# Reading the interface of a minibinder against ribonuclease P protein

Our starting design is a 71-residue minibinder with four helices, set against the protein component of ribonuclease P from Acidobacteriota. Every structure and effect here is a prediction, and none rests on a binding measurement.

Target: MRPDPRLRKRSEFQLVYNRGMRVPGRFVVLFGLAHTGGACRLGITVSRKVGTAVVRNRARRRIRELFRRQPATSLFAGDVVVNARRACAGVRWSELEQDFTQCLARLVTKAARDASQSGC

Starting design: MRKYTVDEKAQALADMLGEPIEDLRRDFRKLRAKHGSAEDAARAALRDYGPDMFSPAELDRMIEARVRRLQ

In silico complex, binder last:
């Protein structure tokens, strides 16, 4: 029914990992790959070592909600893959929010620098 | 056509997961003791630590592509 701005294809995740910029946080790692057009899309990865399926799904849900709350001015046209670190499972919401927001801001800044470096 | 060492793959996996390399090295030592070879231990690490949406073979290819880019 409604569009889902998520990465869906494994090849899209692979491209972001291989070519994207990496920003590590305390509880997450962000990878970002800028592209022309379209909305910012989100992919989330969680290793089995983070915990049970319930724990992993909660981590995905929290990260998805944090991403959904970001104002459009804090995003860029591109794909973002967020990996939940092992420590993400037990972290308080406020600490996760702070870490995610700081990492995203750093990622957007890097993307803006790369775009402005085209030679003219 | 290029073979990459376990160390190179472990560093790439640590970067993907955001985990300290020392934690992965400790876990890798346990896997090596269990499986008897470095290659089998590395495959087990991809299975056990990698994102649950990817198979070990997919993760291995992703990691090798990143290692190749760093060369």
């Amino acid at each position: 029914m409604r569009p889902d701005p998520r990465l869906r294809k494994r090849s899209e995740f692979q491209l972001v990992y291989n070519r994207g910029m990496r920003v590590p946080g305390r509880f997450v790692v962000l990878f970002g790959l800028a592209h022309t057009g379209g909305a910012c899309r989100l992919g989330i990865t969680v290793s089995r070592k983070v915990g049970t399926a319930v724990v992993r799904n909660r981590a995905r849900r929290r990260i998805r909600e944090l991403f959904r709350r970001q104002p459009a001015t804090s995003l860029f046209a591109g794909d973002v893959v967020v990996n939940a670190r092992r420590a993400c499972a037990g972290v308080r919401w406020s600490e996760l929010e702070q870490d995610f927001t700081q990492c995203l801001a750093r990622l957007v800044t890097k993307a803006a620098r790369d775009a402005s470096q085209s030679g003219c | 056509m290029r073979k990459y060492t376990v160390d190179e793959k472990a560093q790439a996996l640590a970067d993907m997961l955001g985990e300290p390399i020392e934690d992965l090295r400790r876990d890798f030592r346990k896997l090596r003791a269990k499986h008897g070879s470095a290659e089998d231990a590395a495959r087990a690490a991809l299975r056990d630590y990698g994102p649950d949406m990817f198979s070990p073979a997919e993760l291995d290819r992703m990691i090798e592509a990143r290692v190749r880019r760093l060369q």

The end of the binder's first helix offers backbone hydrogen bonds to target Y17, R22 and N83. The loop after its third helix runs from target V46 and R48 across to R10 and F13, and its fourth helix lies along target Q14, Y17 and N18. Acidic binder side chains meet several of the target's arginines.

Each design is compared with its parent, the best so far, and replaces it only by ranking better.

## 1. A14W+L17H

In the binder's first helix, A14 has no lasting target contact, while the backbone of L17 hydrogen-bonds to target N83. What happens with tryptophan and histidine there?

The design ranks worse, and no reliable bound arrangement emerges. Added bulk or the loss of a greasy leucine may disturb the helix, but we cannot separate the two mutations.

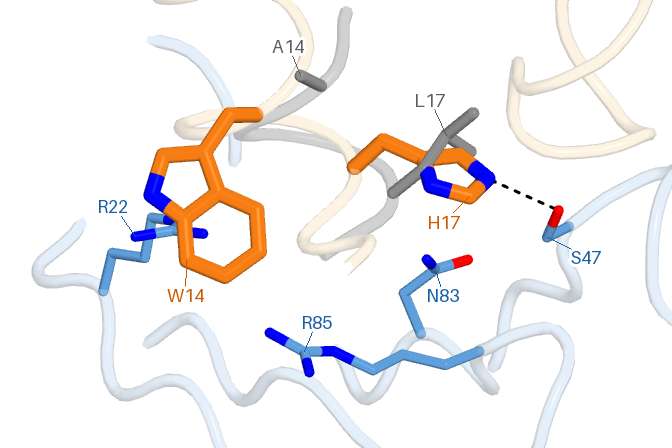
A14W+L17H near target R22, S47, N83 and R85, with old side chains in gray, new ones in orange and target residues in blue. These views use one predicted model apiece and draw its polar contacts as dashes; only those that persist from model to model count as bonds in the text.

## 2. G18S

Binder G18, just past that helix, makes a backbone hydrogen bond to target R85. How does serine compare?

The ranking is about the same. Serine keeps the bond and touches target P24. Neighboring bonds to target N83 and R86 disappear while others form to K49 and V46, so gains may offset losses.

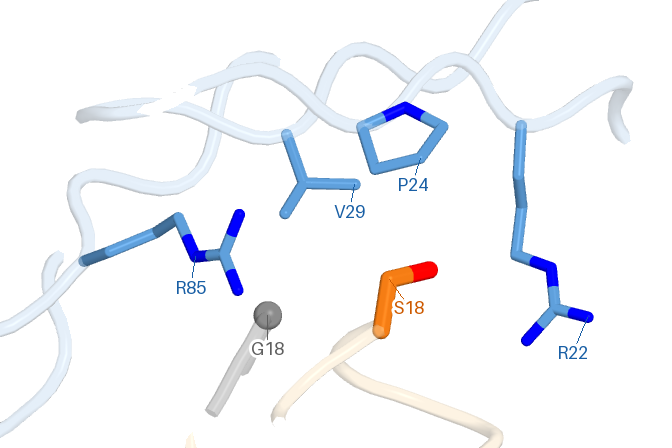
G18S with target R22, P24, V29 and R85.

## 3. F54V

Binder loop residue F54 rests against target R10 and F13. What does valine do in its place?

It is predicted to impair binding, and the binder's placement becomes uncertain. A short, branched side chain probably cannot reach the surface that the ring covered.

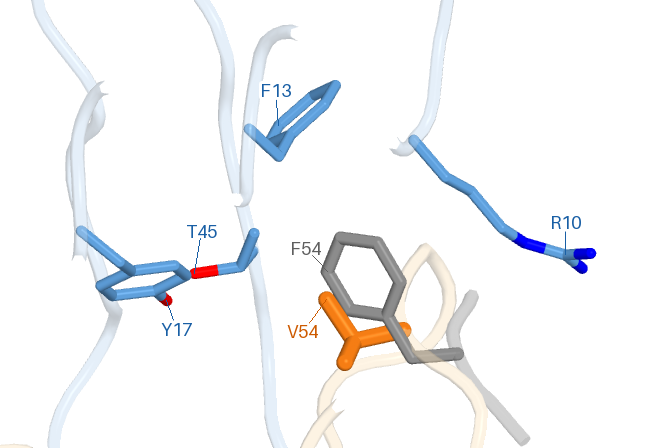
F54V with target R10, F13, Y17 and T45.

## 4. A12L

The backbone of binder A12, in the first helix, hydrogen-bonds to target Y17. Does a larger side chain matter here?

Predicted binding hardly changes. Leucine finds no persistent partner, and the nearby bond to target N83 is lost, but binder D48 gains a backbone bond to target K49. The extra bulk seems to offer the target nothing.

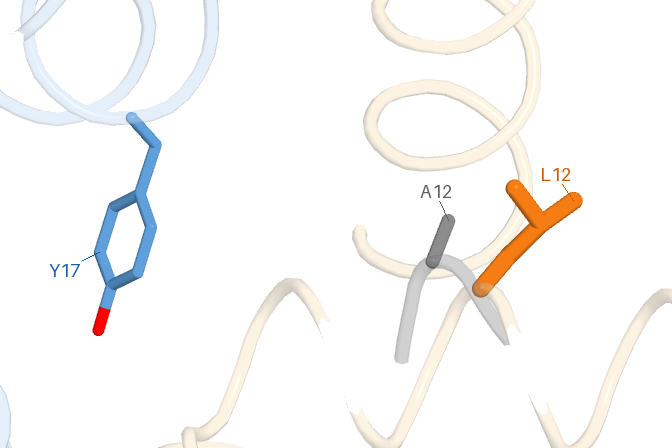
A12L beside target Y17.

## 5. M16I+R66M

Binder M16 and R66, from the first and fourth helices, both lean on target Y17, and R66 also hydrogen-bonds to its backbone. What follows from changing both?

The modelled interface deteriorates, leaving no dependable pose. Isoleucine is stiffer than methionine, and methionine cannot donate arginine's hydrogen bond. Either could be responsible.

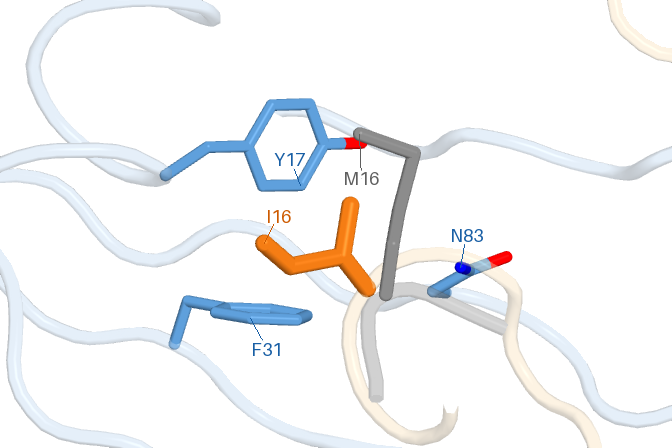
M16I with target Y17, F31 and N83.

## 6. A65G

Binder A65, in the fourth helix, only grazes target N18. What is its methyl group worth?

Little, it seems: the design ranks level with the parent. Glycine makes no regular target contact, which suggests a position on the margin of the interface.

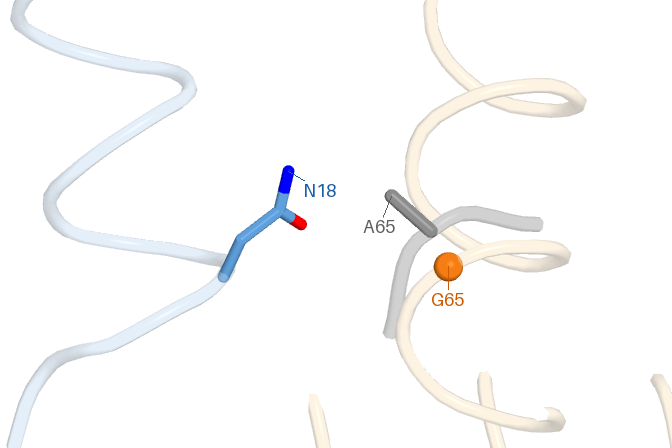
A65G beside target N18.

## 7. Y49Q

Binder Y49, in the third helix, lies against target K49 and makes a backbone hydrogen bond to target S47. How does glutamine fare?

The modelled interface is about as good as before. Glutamine still touches K49, though the S47 bond goes, and binder D52 adds contact with target V46. Apparently a ring is not required to match the parent.

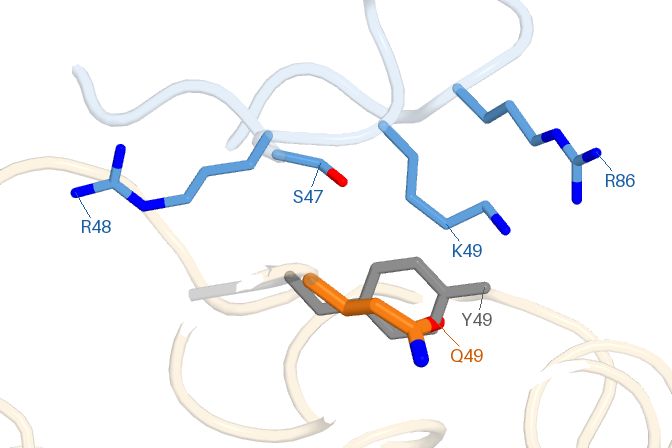
Y49Q with target S47, R48, K49 and R86.

## 8. E19Y+R66W

Binder loop residue E19 hydrogen-bonds to the backbone of target R86, while binder R66 engages target Y17. What if both become aromatic?

The ranking holds steady. The tyrosine bonds to target S47, the tryptophan settles against target R22, and binder F54 extends to target Q14 and Y17. New contacts appear to compensate for the old ones.

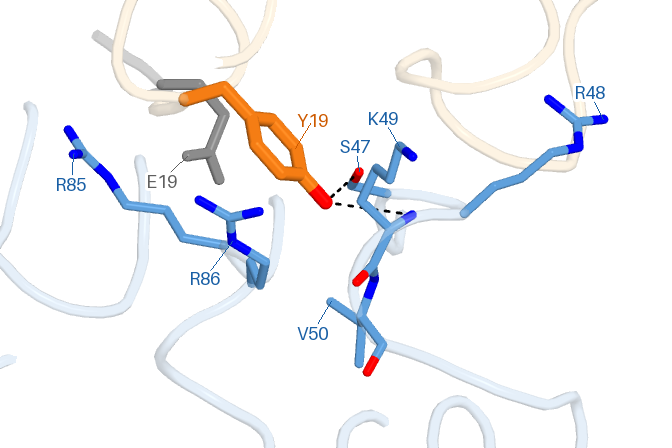
E19Y with target S47, K49, R85 and R86.

## 9. F54L+M62R

Binder F54 covers target R10 and F13, and M62, in the fourth helix, covers target Q14 and Y17. What do leucine and arginine make of this patch?

Together they are predicted to impair binding, and the complex cannot be modelled with confidence. Leucine may fit poorly, or arginine may bring unwelcome charge to a positive surface; the pair cannot tell us which.

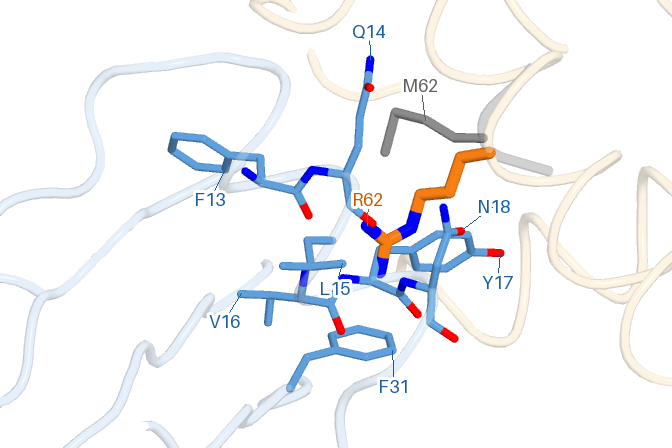
M62R, laid onto the parent's pose, with target F13, Q14, Y17 and N18.

## 10. Y49W

Return to binder Y49, with its contacts to target S47 and K49. What does tryptophan do?

The modelled interface improves greatly, and this design becomes the parent. W49 keeps both contacts and also reaches target R86. Binder E19 and D23 now form salt bridges with that arginine, and binder D48 bonds to the backbone of target K49.

Broad aromatic faces suit lysine and arginine, contacting both their carbon chains and their charges. Since glutamine merely matched tyrosine, the likely advantage is a ring system wide enough to engage K49 and R86 together.

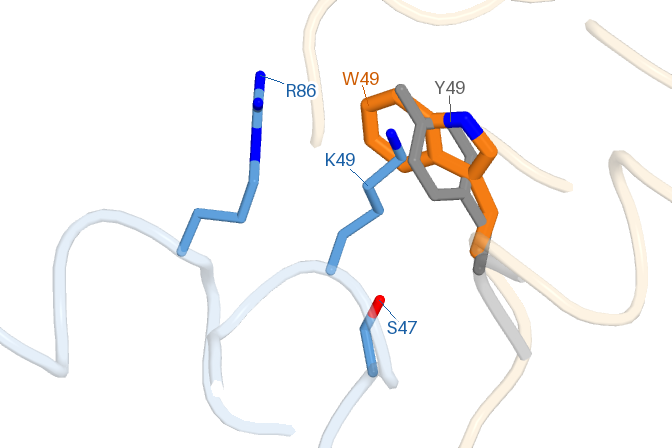
Y49W with target S47, K49 and R86.

## 11. D52F

Binder loop residue D52 forms salt bridges with target R56 and R60, touches target R48 and bonds backbone to backbone with target V46. How much does its charge matter?

With phenylalanine, predicted binding is essentially unchanged. The salt bridges vanish, as does binder G50's bond to target R48, but the V46 bond survives and the ring lies along R48. Exposed salt bridges compete with water, so packing may be a fair exchange.

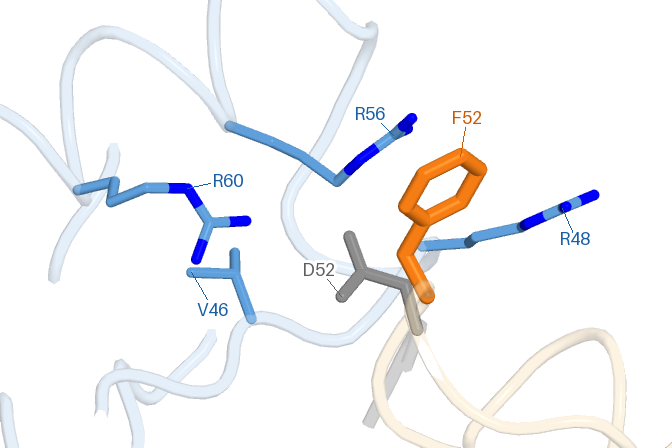
D52F with target V46, R48, R56 and R60.

## 12. Y4F+F28Y

Neither binder Y4, near the N-terminus, nor F28, in the second helix, keeps in contact with the target. What comes of removing a hydroxyl from one and adding it to the other?

The design ranks better, and both mutations carry forward. Both residues remain out of contact, so the interface does not explain the gain. An effect on the binder's own fold is possible, from either or both.

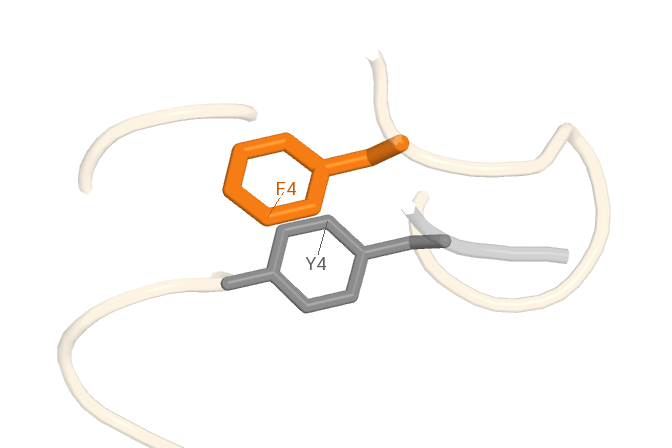
Y4F, with no target residue close enough to draw.

## 13. F54M

Binder F54 still sits against target R10 and F13. How does methionine compare with the ring?

It is predicted to improve binding and joins the parent. M54 retains only the F13 contact. Binder R66 gains a backbone bond to target N18 and no longer crowds the like-charged target R22, although binder D15 loses its salt bridge to R22 and binder R69 nears target R19.

A long, flexible chain may adapt to F13 in a way that branched valine, and perhaps leucine, cannot. Those were tried on an earlier parent, however, and leucine never alone.

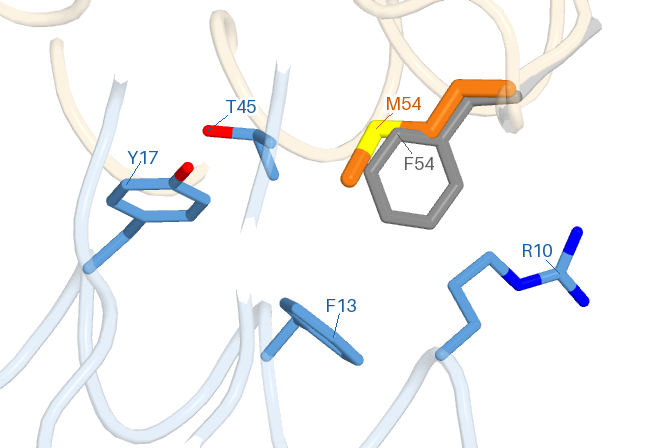
F54M with target R10, F13, Y17 and T45.

## 14. S37T+M62V

Binder loop residue S37 has no regular target partner, while binder M62 meets target Q14 and Y17. What do threonine and valine change?

The ranking scarcely moves. T37 stays out of contact, V62 keeps both partners, and binder M54 now reaches target Y17. A smaller nonpolar side chain seems sufficient at 62.

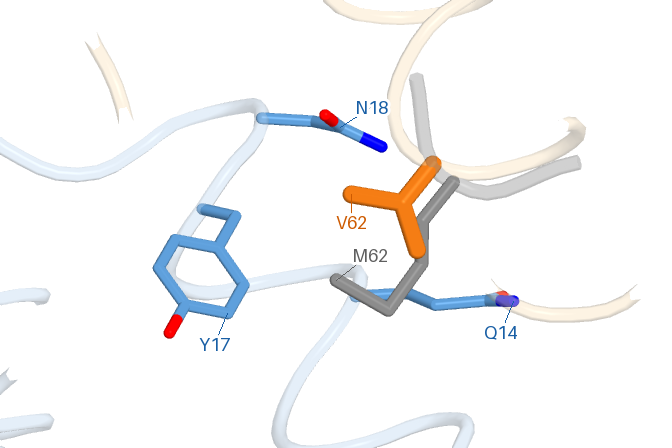
M62V with target Q14, Y17 and N18.

## 15. G50W+M53A

In the binder's loop, G50 bonds backbone to backbone with target R48, and M53 touches target F13. What if the first grows and the second shrinks?

The modelled interface deteriorates sharply. W50 lies against target Y17, and A53 makes a backbone bond to target R10 in place of the F13 contact. Backbone bonds from binder 48, 50 and 52 to target K49, R48 and V46 are lost. The loop probably shifts, through loss of glycine's flexibility, methionine's packing or both.

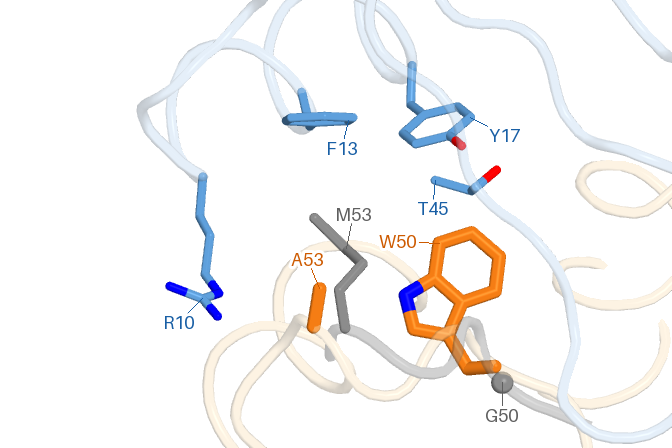
G50W+M53A with target R10, F13, Y17 and T45.

## 16. D48H+A65T

Binder D48, in the third helix, shares a backbone bond with target K49, and binder A65 skims target Q14 and N18. Where do histidine and threonine leave us?

About level with the parent. H48 only brushes target S47, R48 and K49, while T65 rests on target N18, so small changes may cancel.

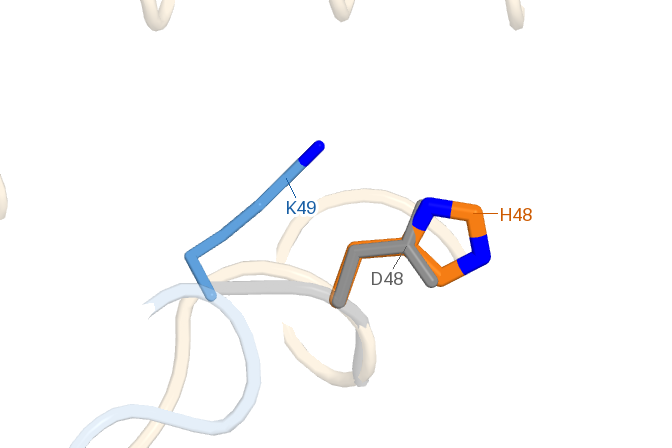
D48H beside target K49.

## What the target wants

The best design is number 13, carrying Y4F+F28Y+Y49W+F54M. It ranks far better than the start, with a confidently predicted interface.

Final design: MRKFTVDEKAQALADMLGEPIEDLRRDYRKLRAKHGSAEDAARAALRDWGPDMMSPAELDRMIEARVRRLQ

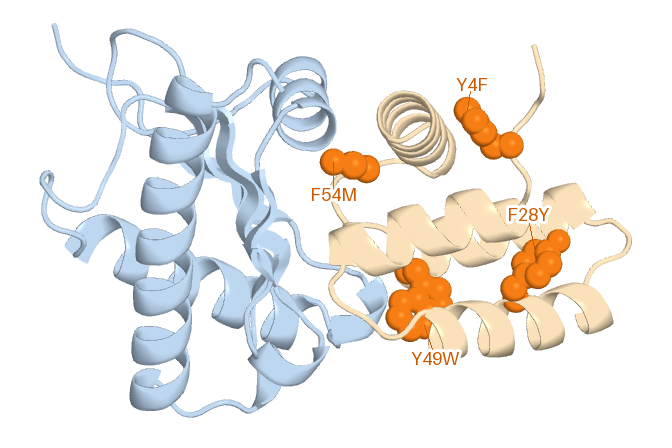
The final complex, with the target in pale blue, the binder in pale orange and side chains that differ from the start as orange spheres.

The predictions favor tryptophan at binder 49, spanning target K49 and R86, with acidic binder E19 and D23 pairing with that arginine. They favor a loop, binder 48 to 52, whose backbone follows target V46 to K49. The charge at 52 appears replaceable by a ring.

Around target F13 and Y17, they favor nonpolar binder side chains: methionine at 54, the retained methionines at 16 and 53, and methionine or valine at 62. Away from the interface, they favor binder F4 with Y28, for reasons unknown, while binder 12, 18 and 65 tolerate the changes tried.

They argue against valine at binder 54 and, above all, G50W+M53A. The pairs A14W+L17H, M16I+R66M and F54L+M62R are also disfavored, though no single member can be blamed.